# Mutating a minibinder against a RelE/ParE family toxin

The surface covered by this binder runs from an exposed strand near the target's N-terminus across two neighboring helices, where hydrophobic side chains lie among charged ones. The target is a type II toxin-antitoxin system RelE/ParE family toxin from Cyanophyceae, and the 63-residue minibinder lay against it with its second helix.

Target sequence: MTMPAVRFLPEAVEDLLETQRWYGRLEPALARDFAEAVAVAVERIRRDPRSFPLIHGEIRRLVLRQFPYAVYFREQSAEILVIALHGRQNPRRWQQRT

Starting binder: SIEEARKKAIENIKKELEKVKDPAPFSEIAVIGRLRLGFFLTPEQLEELRKFVRERYKKLANQ

Co-folded model of the target and the binder:
Amino acid sequence: MTMPAVRFLPEAVEDLLETQRWYGRLEPALARDFAEAVAVAVERIRRDPRSFPLIHGEIRRLVLRQFPYAVYFREQSAEILVIALHGRQNPRRWQQRT
Amino acid sequence: SIEEARKKAIENIKKELEKVKDPAPFSEIAVIGRLRLGFFLTPEQLEELRKFVRERYKKLANQ
Repeated sequence: MTMPAVRFLPEAVEDLLETQRWYGRLEPALARDFAEAVAVAVERIRRDPRSFPLIHGEIRRLVLRQFPYAVYFREQSAEILVIALHGRQNPRRWQQRT
Repeated sequence: SIEEARKKAIENIKKELEKVKDPAPFSEIAVIGRLRLGFFLTPEQLEELRKFVRERYKKLANQ
């Protein structure tokens, strides 16, 4: 049995890279820490995606441990689709994404 | 030198991505790799990698 692959919407990639750049301008080590926090989050999602709560329709949310951001994703066929990363101040941006 | 290390890092991730045959694992490797190199590569090198990823992903998705 193979683990599901995790795919990212282009908008989710932009969210991740923009957020990393912001932290890197504050301090380069934060950009590294952010990258690792995302890598850990992806592994957690791949390992047990259904352990994360449904927040709207089929969309689930994982709150990053060290950063005030959440990863939004859904299961789709044989893969997991990450649709957004955004801060707790604006949780509804992803509703315009599939 | 640091520039030699940067060039090697780009070569290594490109080689890794070229071995991937499916779009979804490709997407994951590319995103995590770009994040992990984001604080190390120059902006020009990050743009080079972005273009490579975009072009390669298109080929995989159209198979």

Every structure and effect described here was computed, and none was measured. Each variant was compared with the parent sequence, meaning the best design up to that point. Mutations always refer to the binder.

## The two ends of the binding helix

The first variant, P23→E, replaced a proline at the start of helix 2 that had no steady contact with the target. Predicted binding weakened sharply. The glutamate made no steady contact either, so the proline may have mattered for shaping the start of the helix.

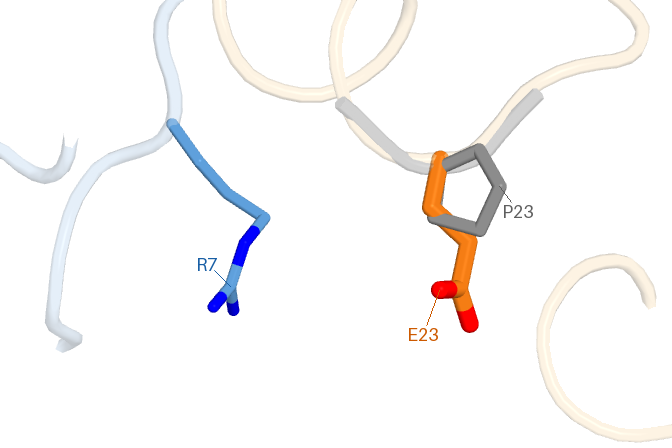
P23→E near target R7, with the old side chain in gray, the new one in orange and target residues in blue. Throughout, dashed lines are the polar contacts of just the one model drawn; the text follows the consensus of the predictions, so the two can differ.

At the helix's other end, F39→P replaced a phenylalanine resting on target A31 and R32. The mutation was predicted to favor binding, and this variant became the parent sequence. Proline touched the same residues, so the gain may reflect its compact ring or its restraint of the backbone.

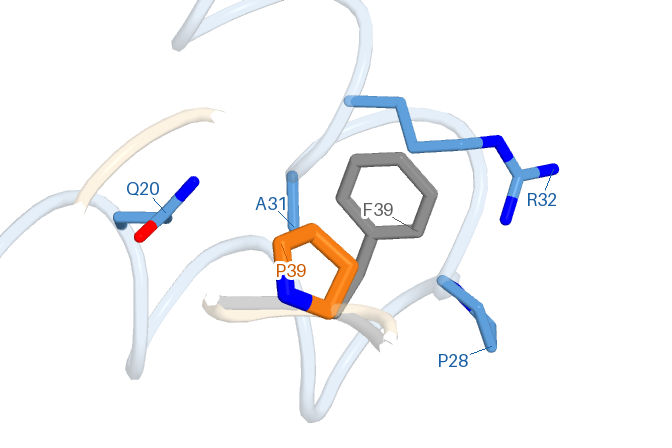
F39→P with target Q20, P28, A31 and R32.

A24→S added a hydroxyl to an alanine that only grazed target A5, V6, R7 and E79. The modelled complex bound far less tightly than the parent's, and the variant could not be placed reliably. The alanine's faint contacts do not explain so large a loss.

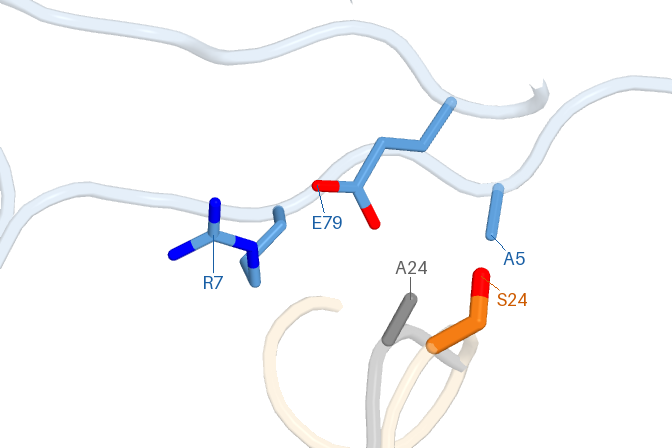
A24→S overlaid on the parent's pose, with target A5, R7 and E79.

## Behind the contact face

L49→A shortened a leucine in helix 3 that had no lasting contact with the target. Computed binding fell steeply, with no dependable pose. The leucine probably helps pack the binder's own core, which holds the binding helix in place.

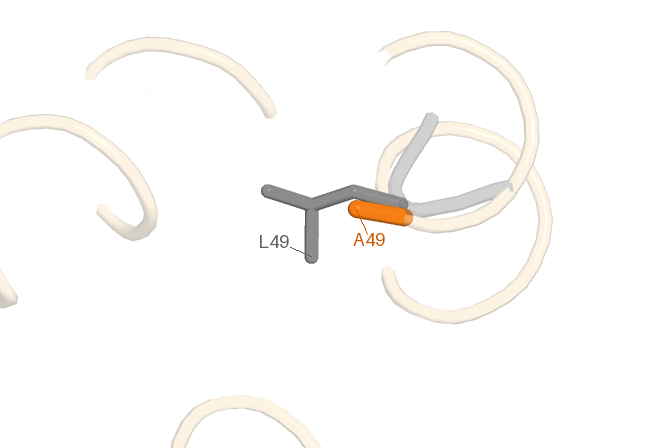
L49→A overlaid on the parent's pose, with no target residue close enough to draw.

I29→V trimmed a methyl group from a helix 2 residue that also made no steady target contact. It strongly disfavored binding in the prediction. The valine stayed off the target and binder I32 gained contact with target V38, but binder E28 lost its hydrogen bond to the target's V6 backbone, and binder L35 lost target L17. Altered internal packing may have shifted the helix.

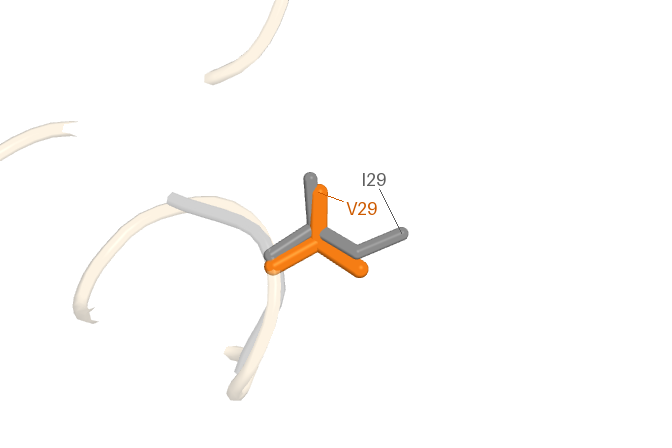
I29→V, with no target residue close enough to draw.

## Along the contact face

R36→H replaced an arginine that formed a salt bridge with target E36. The variant was predicted to bind much less tightly, and its position on the target became uncertain. Histidine is shorter and mostly uncharged at neutral pH, so it probably could not sustain that pairing.

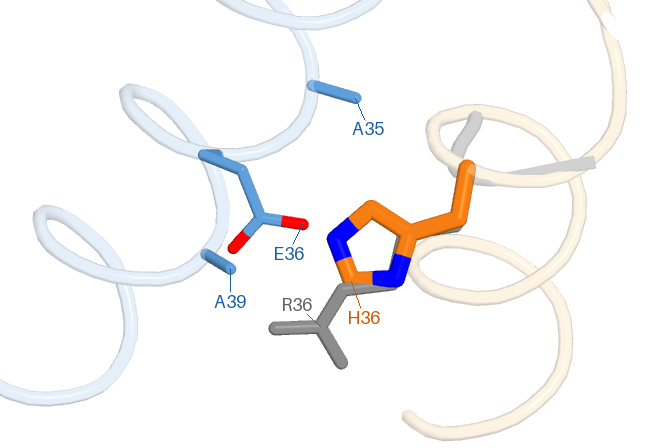
R36→H overlaid on the parent's pose, with target A35, E36 and A39.

E28→I changed a glutamate that lay against target V6 and V42, hydrogen-bonded to the V6 backbone and formed a salt bridge with target R46. Predicted binding dropped heavily, and no trustworthy pose emerged. Isoleucine might suit the nearby valines, but its side chain offers neither a charge nor a hydrogen bond.

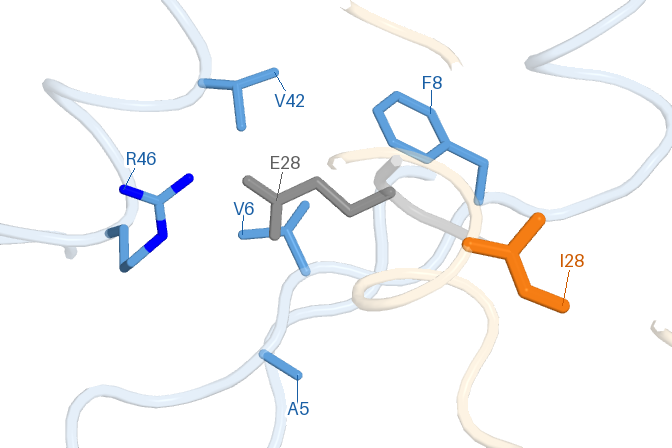
E28→I overlaid on the parent's pose, with target A5, V6, F8, V42 and R46.

L35→I changed a leucine nestled among target L16, L17, Q20, A35 and V38, with its backbone hydrogen-bonded to Q20. The swap was computed to be highly unfavorable. Isoleucine retained only target L16 and A35. Elsewhere, binder P39 gained target Q20, while binder V31 lost target V13. Branching closer to the backbone probably kept isoleucine from filling the pocket as leucine had.

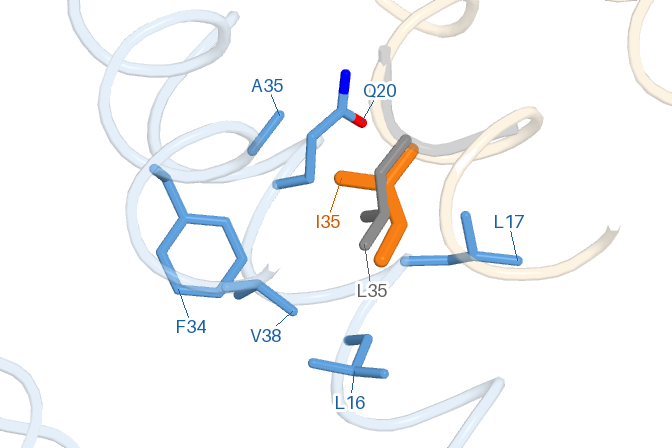
L35→I with target L16, L17, Q20, F34, A35 and V38.

P39→D put a negative charge where proline rested on target A31 and R32. The predicted complex was far weaker than the parent's and had no reliable arrangement. Despite the nearby arginine, this spot seems to prefer a nonpolar ring, perhaps because a carboxylate is costly to shield from water.

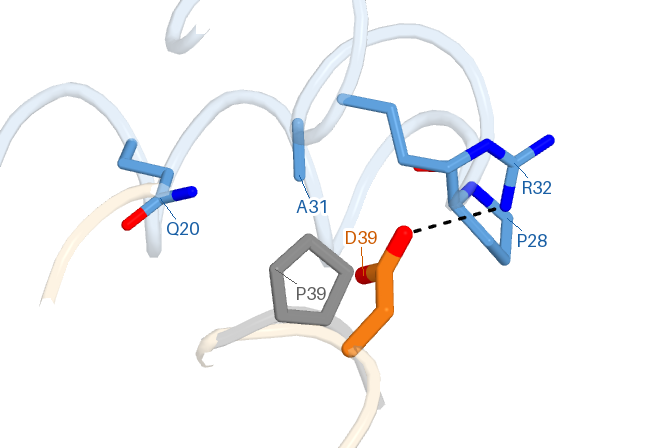
P39→D overlaid on the parent's pose, with target Q20, P28, A31 and R32.

## At the strand edge

S27→N replaced a serine that touched target R7 and hydrogen-bonded to the target's F8 backbone. Predicted binding improved, and this variant became the parent sequence. Asparagine kept both interactions, and binder P39 now reached target Q20. The amide may meet the strand's exposed backbone at a better distance, seating the helix a little differently.

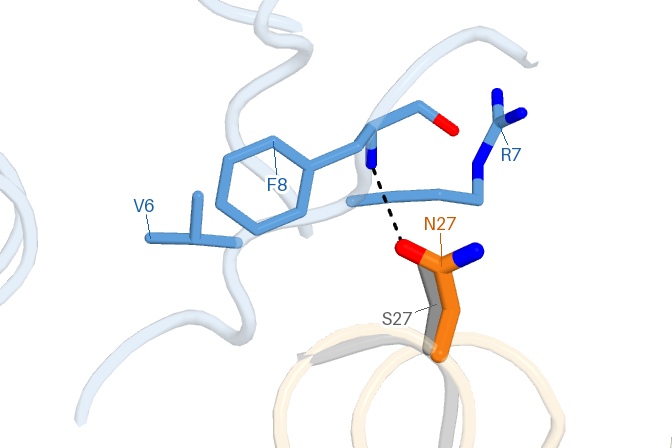
S27→N with target V6, R7 and F8.

A24→S was then tried in this new parent, where the alanine rested on target R7. Its predicted influence was roughly neutral, and it was not carried forward. Serine kept R7 and added a hydrogen bond to target E79, while binder P39 lost target Q20. The same mutation had been very costly before S27→N, suggesting that the asparagine made this end of the interface more tolerant.

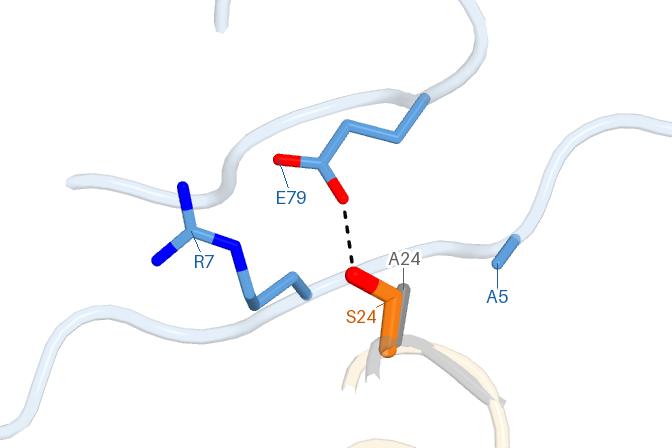
A24→S with target A5, R7 and E79.

## The first helix

I13→Y introduced an aromatic ring in helix 1, at a position without steady target contact. The modelled complex bound about as tightly as before, so the parent sequence stayed. Tyrosine also remained off the target, although binder R34 picked up contact with target L17. This position apparently had room for the larger side chain.

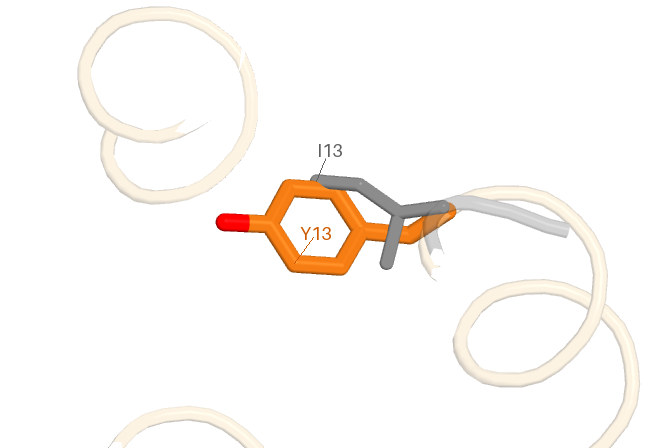
I13→Y, with no target residue close enough to draw.

## From the strand across to the target's helices

N27→Q lengthened the side chain that touched target R7 and hydrogen-bonded to the F8 backbone. Computed binding weakened. Glutamine kept the hydrogen bond but leaned on F8 instead of R7. Binder R34 gained target L17, while binder E28 stopped packing against target V6 and binder P39 lost target Q20. The extra methylene probably made it too long to hold the strand without disturbing other contacts.

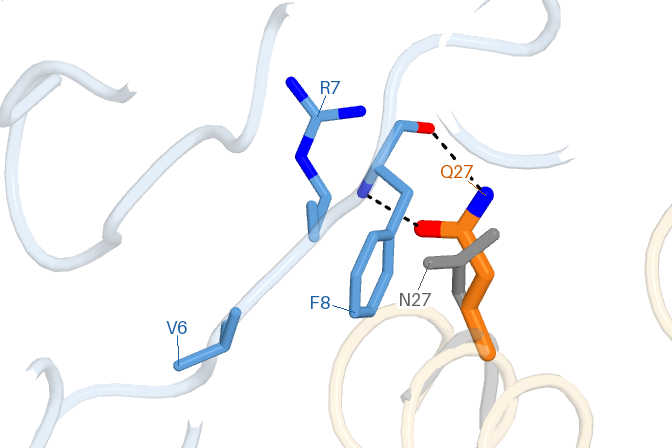
N27→Q with target V6, R7 and F8.

A24→K placed a long, positive side chain where alanine met target R7. It was predicted to disfavor binding. Lysine only brushed target A5 and V6, and binder P25 lost target A5, though binder E28 gained target F8. Its bulk, or repulsion from R7, may have outweighed any attraction to target E79.

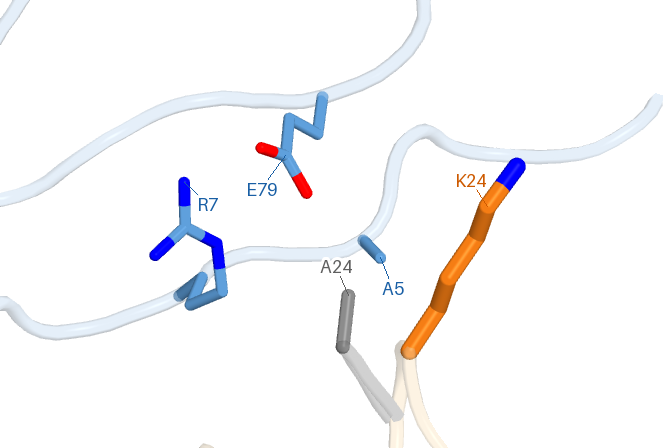
A24→K with target A5, R7 and E79.

R36→M put an uncharged, flexible chain in place of the arginine paired with target E36. The modelled complex bound less tightly than the parent's. Methionine lay against target A35 and E36, but the salt bridge was gone, as was binder P39's contact with target Q20. Together with the histidine variant, this suggests that the positive charge mattered here.

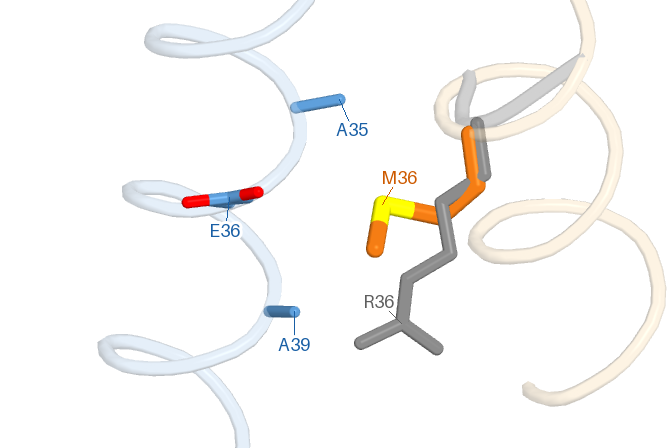
R36→M with target A35, E36 and A39.

P39→F restored the original phenylalanine where proline now touched target Q20, A31 and R32. Predicted binding declined. The larger ring rested on target P28 and A31, while at the helix's far end binder A24 lost target R7 and binder P25 lost target A5. Proline was thus preferred with either serine or asparagine at binder position 27, perhaps because it let both ends of the helix settle.

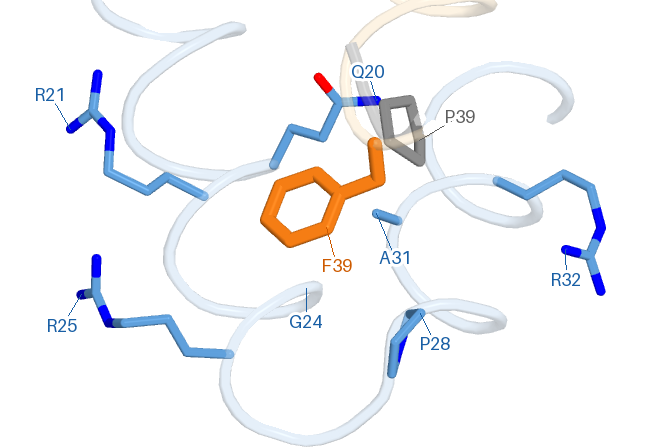
P39→F with target Q20, R21, G24, R25, P28, A31 and R32.

## What this surface wants

The best design carried S27→N + F39→P. It was predicted to bind far better than the starting binder, with a confidently modelled interface.

Final binder: SIEEARKKAIENIKKELEKVKDPAPFNEIAVIGRLRLGPFLTPEQLEELRKFVRERYKKLANQ

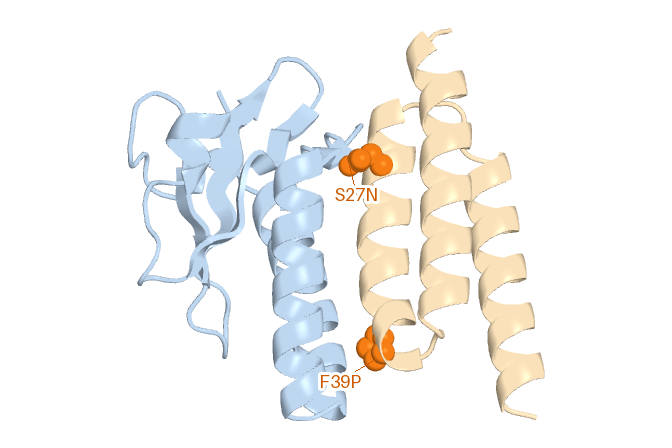
The whole final complex, with the target in pale blue, the binder in pale orange and the side chains that differ from the start as orange spheres.

The predictions favor a helix with a hydrophobic center and polar anchors on either side. At the center, binder position 35 wants leucine among target L16, Q20, A35 and V38. Binder V31 on target F8 and V13, and I32 on target A39, extend that patch, though neither was varied.

At the strand, the predictions favor asparagine at binder position 27 for the target's F8 backbone, and glutamate at 28 for its V6 backbone and R46. A small residue suits position 24, beside the binder P25 that rests on target A5. Toward the other end, they favor arginine at 36 opposite target E36, and proline at 39 against target Q20, A31 and R32.

The changes to avoid, by these predictions, are removing either salt bridge, putting isoleucine at 35, lengthening 27 to glutamine, and placing lysine at 24 or aspartate or phenylalanine at 39. Binder P23, I29 and L49 are also best preserved: none touched the target steadily, yet replacing each carried a large predicted cost.